# Fitting a minibinder to an arginine-rich lectin surface

An arginine projects from a strand of the target, meeting side chains from two helices of an 88-residue minibinder. The target is a C-type lectin domain-containing protein from Archelosauria, and the sequence here may be a single domain of it. All structures and outcomes below are computed predictions, not measurements.

Target sequence: CPMDWRLHGDKCYWVSREYKTWNESHSDCITRGSQLLVMQDREELEALQDLTQGRAQFWVGLSCPSPGKAWTWLDGSQLDPTPQLLVPRLAEGNSCGVVRGNRIHSQSCSSALQWICQRD

Starting binder: MLEELIEEIKKYYPEVYRRLRRLYDRIEEYRRSGGKFSEREKEEMVRELDYLYELLDKLVDIDIDYYYLQEKVLNRLNDLMFKYGVIQ

A model of the two together, with the target as the first chain:
């Protein structure tokens, strides 16, 4: 992994100290040769708890552009609709995915949050 | 007004209300001081907001109050802290 990135499994992860909107966070990950976190399973989320150092919430590469549309990861896959992973509520258009604790929550994409980049 | 949204919580969650009110008041104090808090004081404000989000997670199975706390109060406090420069 690059300097200041954490290896877990076969991926490298980096957590920002700054706050940015979802789009700015996505762009920042791209400048680092990476992308916002695309989660494959819950074990990945649990493994990142040490890296987040007790901070509450972080942007991930998940978004929902309109009400009633599926939540979609940056790799084009759809969020697995299990209630254990996603907190159930009505999607409001232009919402983005946030990891908080052991679940995914929605937030306005224009809010400024810390974020997680991933790189293979 | 964010202050009024916080006041609505008092009758339902008085302990959460006291923390929200205290954080809101600290944010306004920061603004009035022209941003003259130490880094430690700013970190304490961030920790308090983080703690409030963790408290919210314990309420996730409670219906409308979760949405209200997150969208109308906590997210707006986060945005205000960013706007005033408590977080960057």
């Amino acid at each position: 992994c690059p300097m200041d990135w954490r290896l877990h499994g076969d991926k490298c992860y980096w957590v920002s100290r700054e706050y940015k909107t979802w789009n700015e966070s996505h762009s920042d990950c791209i400048t680092r040769g990476s992308q916002l976190l695309v989660m494959q399973d819950r074990e990945e989320l649990e493994a990142l708890q040490d890296l987040t150092q007790g901070r509450a919430q972080f942007w991930v590469g998940l978004s929902c552009p309109s009400p009633g549309k599926a939540w979609t990861w940056l790799d084009g896959s759809q969020l697995d609709p299990t209630p254990q992973l996603l907190v159930p509520r009505l999607a409001e258009g232009n919402s983005c995915g946030v990891v908080r604790g052991n679940r995914i929550h929605s937030q306005s994409c224009s809010s400024a949050l810390q974020w997680i980049c991933q790189r293979d | 007004m964010l202050e009024e949204l916080i006041e609505e919580i008092k009758k339902y969650y008085p302990e959460v209300y006291r923390r929200l009110r205290r954080l809101y008041d600290r944010i306004e104090e920061y603004r009035r001081s022209g941003g003259k808090f130490s880094e430690r004081e700013k970190e304490e404000m961030v920790r308090e907001l983080d703690y409030l989000y963790e408290l919210l997670d314990k309420l996730v199975d409670i219906d409308i109050d979760y949405y209200y706390l997150q969208e109308k109060v906590l997210n707006r406090l986060n945005d205000l802290m960013f706007k005033y420069g408590v977080i960057q």

That arginine is the target's R100, and it faces binder helices 3 and 4. Every swap is made in the binder, and each variant is built on the running best, initially the starting design.

## Helices 3 and 4 across the target's strands

What happens to binding in the D50P, D57E, Y67R, Q70R variant?

It likely goes down, and the variant cannot be placed reliably on the target. Beforehand, binder D50 and D57 in helix 3 form salt bridges with target R55 and R100, while Y67 and Q70 in helix 4 hydrogen-bond to target E92 and R100. Proline may distort the helix and the new arginines may repel this positive surface, but no swap is tested alone.

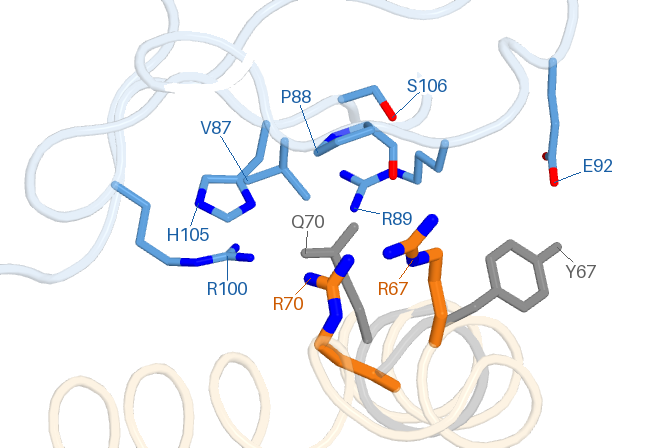
Y67R and Q70R laid onto the earlier pose near target E92, R100 and H105, with old side chains gray, new ones orange and target residues blue. Here and below, any dashes link polar atoms that lie close in one sampled model; only those that persist from model to model count as bonds in the text.

How does the D61T, Y67H, N75L, I87Y variant fare against the running best?

It is predicted to fare worse, with no dependable binding position. In the starting binder, D61 grazes target R103, Y67 and N75 hydrogen-bond to target E92 and Q107, and I87 in the tail rests against target Y19. Lost polar contacts or a bulkier tail could contribute.

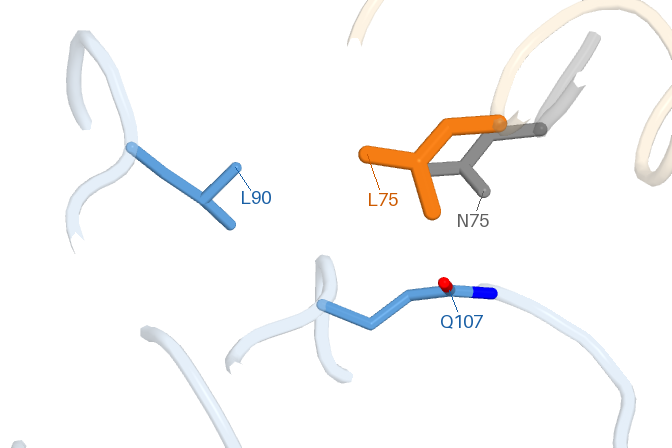
N75L beside target L90 and Q107.

Is the interaction likely to be reinforced by D57T, Y66E, N75Y and F82I?

No, it is likely undermined, and the new contacts are uncertain. The swaps remove the acid paired with target R100, the tyrosine bonded to target R100 and H105, the amide bonded to target Q107, and the ring lying against target Y19 and A112. Any of these losses might matter.

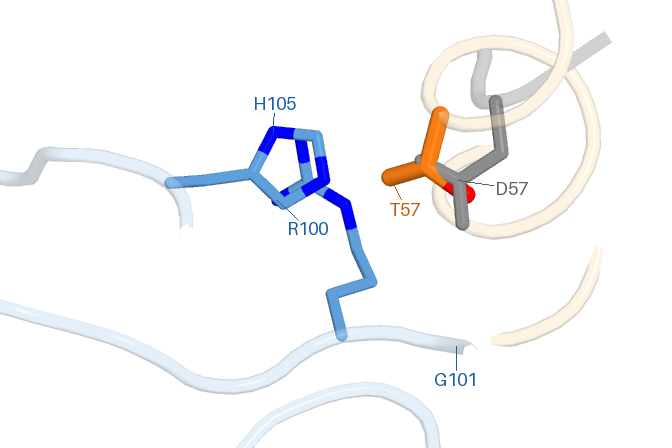
D57T laid onto the earlier pose near target R100, G101 and H105.

The N75D variant binds better than the running best: agree or disagree?

Disagree; it is predicted to be about equal. In helix 4, aspartate still touches target Q107 but loses asparagine's hydrogen bond. Binder Y67 now meets target P88, and binder Q88 gains a backbone hydrogen bond with target Y19, which may offset the loss. The swap is not kept.

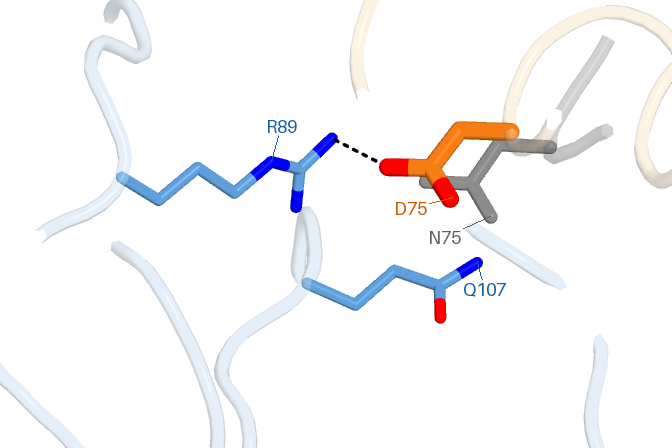
N75D near target R89 and Q107.

What happens to binding with V60A, E71R, N75D and N78G?

It likely goes down, and no clear bound arrangement emerges. Binder V60 and E71 originally just brush target R103 and S106, while N78 hydrogen-bonds to the backbone of target A112. Since N75D alone changes little, suspicion falls on the others or on the combination: glycine can loosen a helix, and arginine adds positive charge against a positive site.

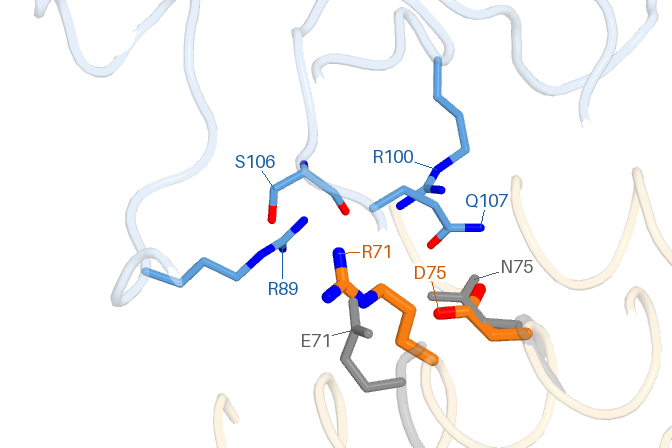
E71R and N75D laid onto the earlier pose near target R89, R100, S106 and Q107.

How does the N75M variant compare with the running best?

It is expected to fare about equally. Methionine lies against target Q107 and S108 but gives up the hydrogen bond to Q107, and binder D79 loses its bond to target S111. Extra packing may balance the lost polar contacts. The starting design remains the running best.

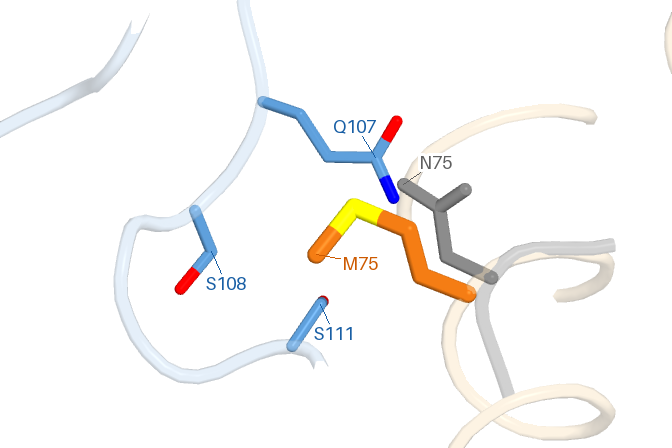
N75M beside target Q107, S108 and S111.

## Around the target's R100

Are M1G and L56R likely to reinforce the interaction?

Yes, it is likely reinforced, and both swaps carry forward. Binder position 1 has no lasting target contact before or after. In helix 3, L56 only skims target R100, and the new arginine puts a like charge close to it.

Elsewhere, binder Y67 gains a hydrogen bond to target H105, Y68 settles against target P88, and Q88 bonds backbone to backbone with target Y19. Binder Y66 loses its hydrogen bonds to target R100 and H105, and Q70 loses its bond to target R100. This rearrangement may outweigh the repulsion, but the swapped residues' own contacts do not explain the gain.

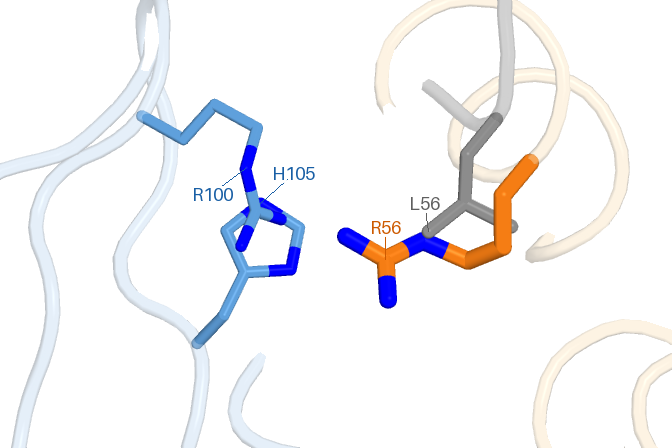
L56R near target R100 and H105.

R56A makes a better binder than the running best: agree or disagree?

Disagree; it is predicted to bind far worse, with no trustworthy placement. Alanine removes the like charge beside target R100, so charge repulsion alone would suggest the opposite result. The contacts leave this drop unexplained.

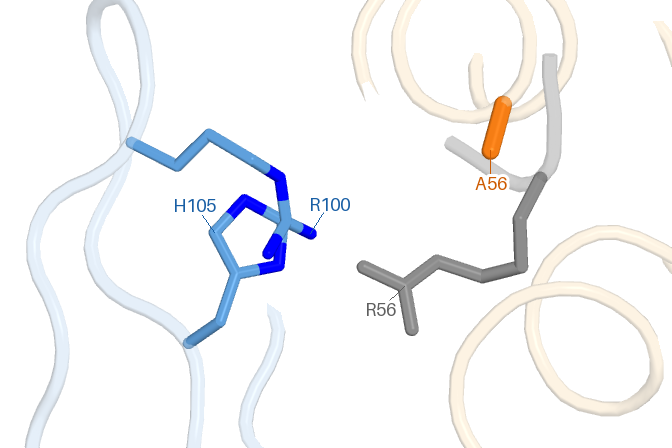
R56A near target R100 and H105.

What happens to binding in the D57R, I87M variant?

It likely falls sharply, leaving the bound position unresolved. Binder D57 forms a salt bridge with target R100, and arginine would turn that attraction into repulsion. This is a plausible cause, although I87M also changes the tail's contact with target Y19.

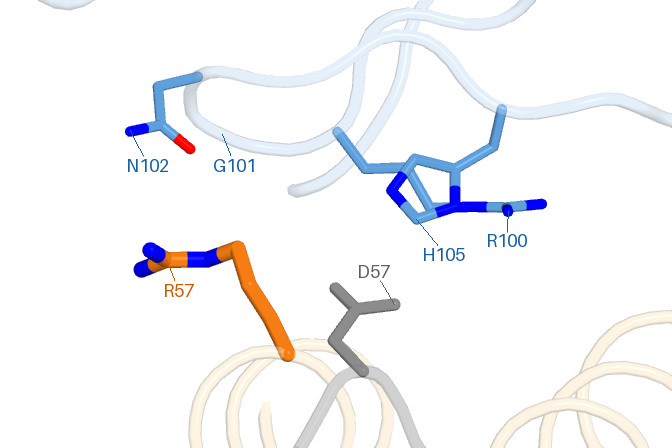
D57R near target R100, G101, N102 and H105.

How does the D50I, R56Y, D57W, V60E variant fare?

It is predicted to fare far worse and finds no convincing fit. Hydrophobic side chains replace the acids paired with target R55 and R100, tyrosine takes binder position 56, and a charge replaces the valine now touching target L86. Losing the salt bridges probably hurts, but the effects cannot be separated.

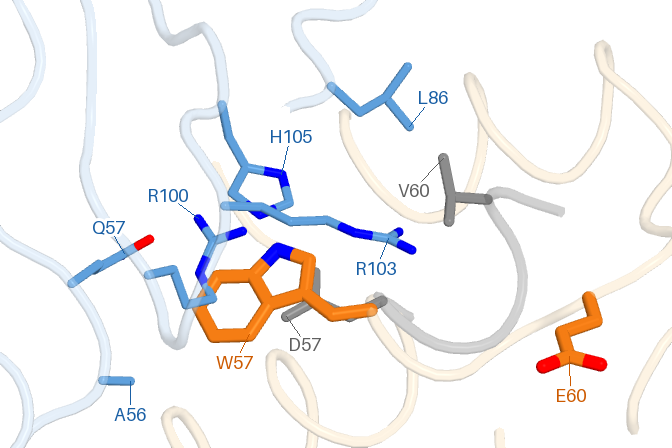
D57W and V60E laid onto the earlier pose near target L86, R100, R103 and H105.

Is the interaction likely to be reinforced by V60I and Y67F?

Yes, it is likely strengthened, and both swaps join the running best. At binder position 60, valine's contact with target L86 gives way to isoleucine's with target R103. Binder position 67 loses its hydroxyl and its hydrogen bond to target H105, and the ring instead nestles against target V87 and H105. Together, the swaps suggest that this patch suits nonpolar packing.

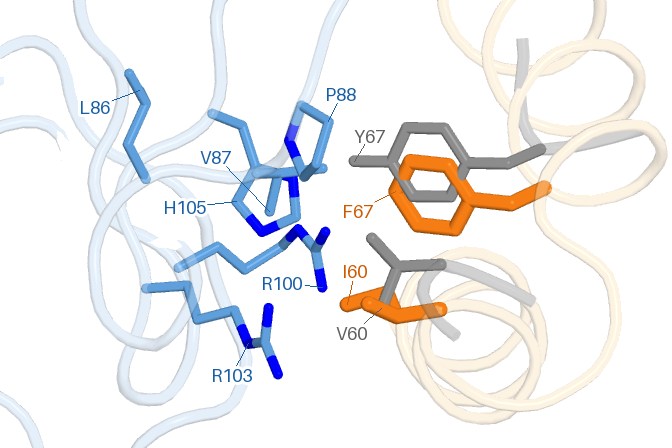
Y67F and V60I among target L86, V87, R103 and H105.

The L5M, E54R, K72D, I87V variant binds better than the running best: agree or disagree?

Agree, it is predicted to bind better, and all four swaps are kept. In helix 3, E54 hardly reaches target R100, whereas R54 hydrogen-bonds to the backbone of target G54. Binder V87 preserves the contact with target Y19, and binder positions 5 and 72 have no steady partner before or after. Binder D61 loses a salt bridge with target R103. The new hydrogen bond may help, as may a more negative helix 4, but neither is isolated.

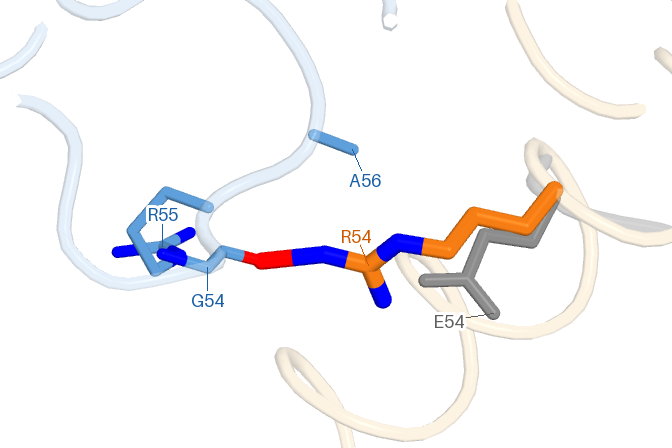
E54R beside target G54, R55 and A56.

What happens to binding in the R56D variant?

It likely goes up a great deal, and this becomes the running best. Aspartate makes no persistent target contact itself, but the like charge beside target R100 is gone. Binder D57 now presses against that arginine, and binder D61 regains its salt bridge with target R103.

Relief of repulsion cannot be the whole explanation, given alanine's result in an earlier design. The position may favor a charged, water-friendly side chain, with a negative one better suited to the nearby arginines.

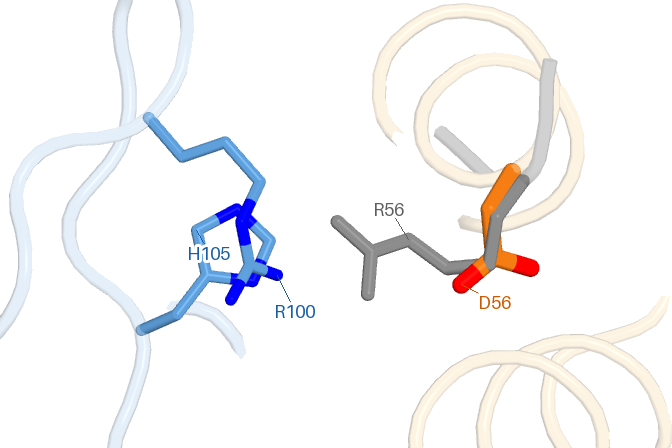
R56D near target R100 and H105.

## The flanking contacts and the binder's tail

How does the N75D, V87I variant fare against the running best?

It is predicted to fare worse. Binder D75 keeps the contact with target Q107 and adds a salt bridge to target R100, while I87 still touches target Y19. Target R100 gains packing from binder E71 and loses it from binder D57. The arginine may be drawn away from helix 3, but N75D was neutral earlier and the tail swap may share the blame.

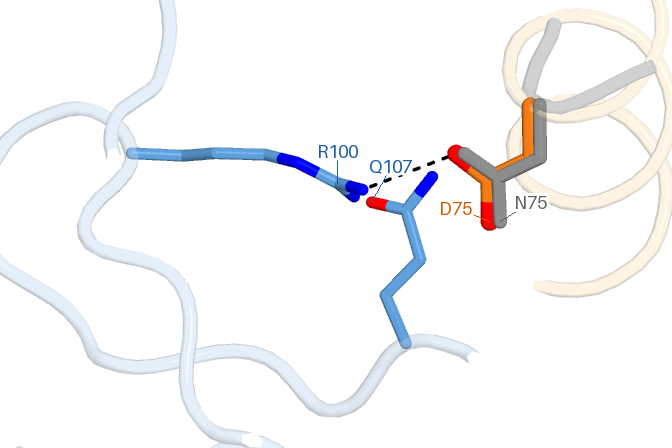
N75D near target R100 and Q107.

Are D50L, F67N, F82L and Q88S likely to reinforce the interaction?

No, it is likely badly undermined, and the model cannot settle on a placement. The swaps remove the acid paired with target R55, the ring against target V87 and H105, and the ring against target Y19 and A112. Binder Q88 bonds to target Y19 through its backbone, so its replacement may matter least.

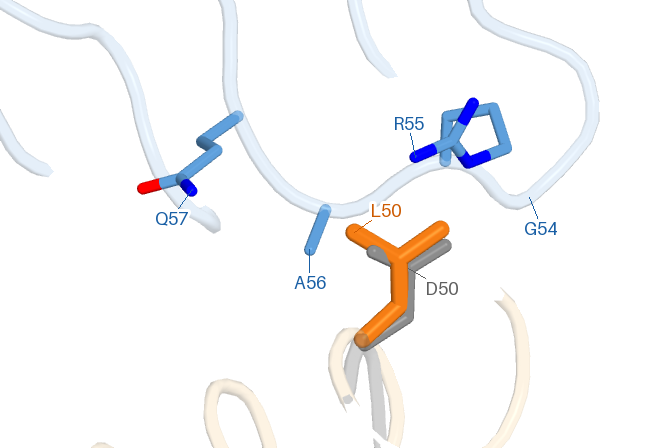
D50L laid onto the earlier pose near target G54, R55, A56 and Q57.

The F67I, F82V variant binds better than the running best: agree or disagree?

Disagree; its predicted binding is far worse. Binder I67 loses phenylalanine's hold on target V87 and H105, although V82 still touches target Y19 and A112. Binder D57 also slips off target R100. These smaller, branched side chains may fill the interface less well and suit helix 4 poorly, though their separate costs are unknown.

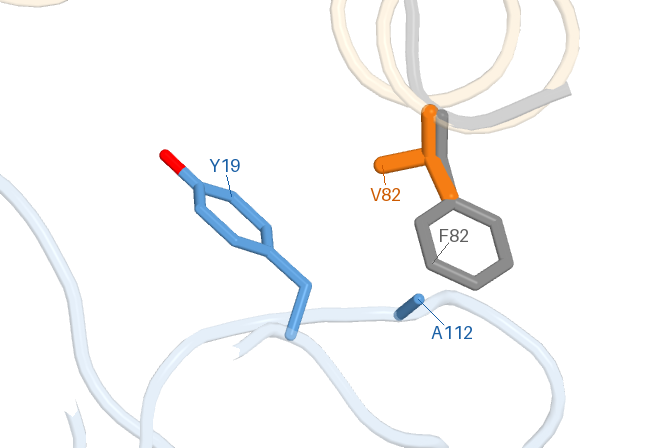
F82V beside target Y19 and A112.

What happens to binding with Y53E and N75Q?

It likely drops steeply. In helix 3, E53 keeps tyrosine's hydrogen bond to target Q57 and touches target A56, but no longer lies against target R100. Binder Q75 still meets target Q107.

The binder also shifts. Its D56 gains a salt bridge with target R100 and its D57 a hydrogen bond to target H105, while I60 leaves target V87 and R103 and F67 leaves target V87. The tyrosine ring may help hold the helices in place, though N75Q could contribute to the drop.

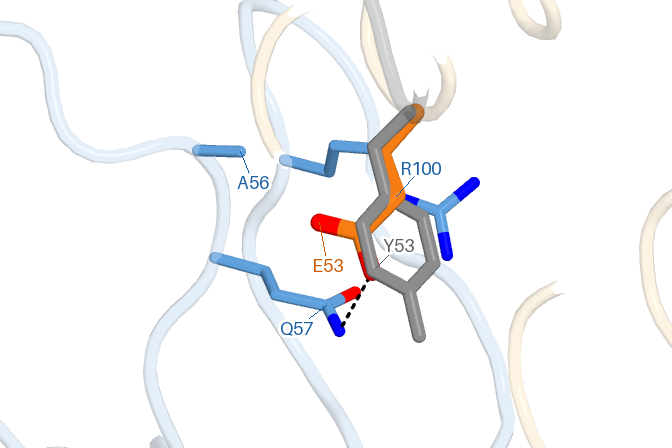
Y53E near target A56, Q57 and R100.

How does the Q88K variant fare against the running best?

It is expected to fare about equally and is not kept. At the binder's C terminus, lysine makes the same backbone hydrogen bond with target Y19 as glutamine does, which probably explains why the side chain matters little.

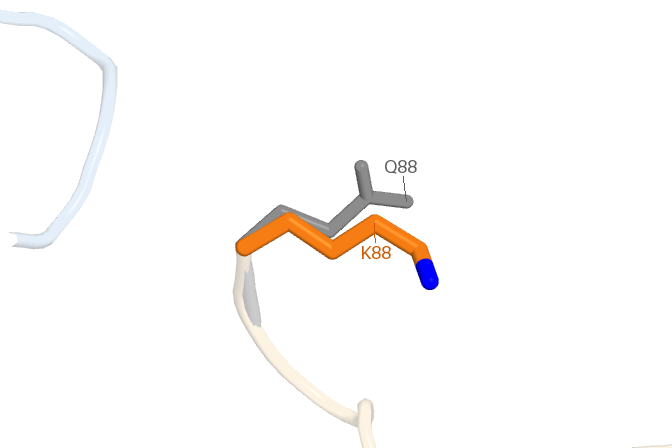
Q88K, with no target residue close enough to be drawn.

## What this surface asks of a binder

The overall best design carries M1G, L5M, E54R, L56D, V60I, Y67F, K72D and I87V. It is predicted to bind far better than the start, with a confidently modelled interface.

Final binder: GLEEMIEEIKKYYPEVYRRLRRLYDRIEEYRRSGGKFSEREKEEMVRELDYLYRLDDKLIDIDIDYFYLQEDVLNRLNDLMFKYGVVQ

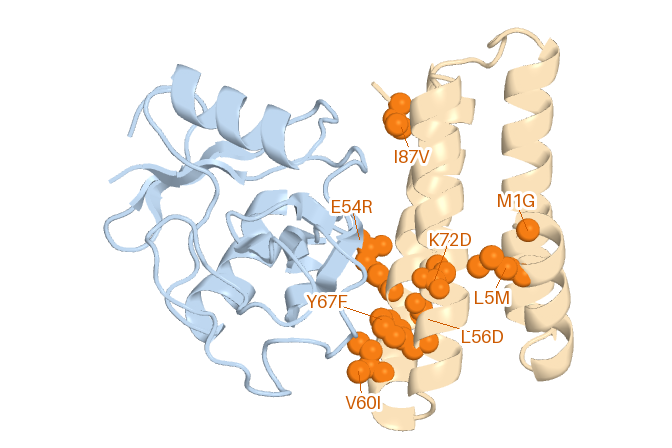
The whole final complex, with the target pale blue, the binder pale orange and side chains that differ from the start as orange spheres.

The predictions favor acids facing the target's arginines. In the final model, binder D50 pairs with target R55, D61 with target R103, E71 with target R89 and R100, and D72 with target R89, while D57 lies against target R100. Aspartate at binder position 56 gives the clearest gain from a single swap, despite having no steady contact of its own.

They also favor aromatic rings and hydrophobic packing: binder Y53 against target Q57 and R100, F67 against target V87 and H105, Y68 against target P88 and R89, and F82 against target Y19 and A112. Binder I60 covers target V87 and R103, and binder V87 meets target Y19. Polar side chains complete the fit, with binder R54 and N78 bonding to the backbone of target G54 and A112, and D79 to target S111. Binder positions 75 and 88 tolerate the single swaps tried, without gain.

The predictions disfavor alanine at binder position 56, along with combinations that strip the acids from 50 and 57 or the rings from 53, 67 and 82. An added salt bridge is not enough to improve predicted binding in the variants that also lose existing packing.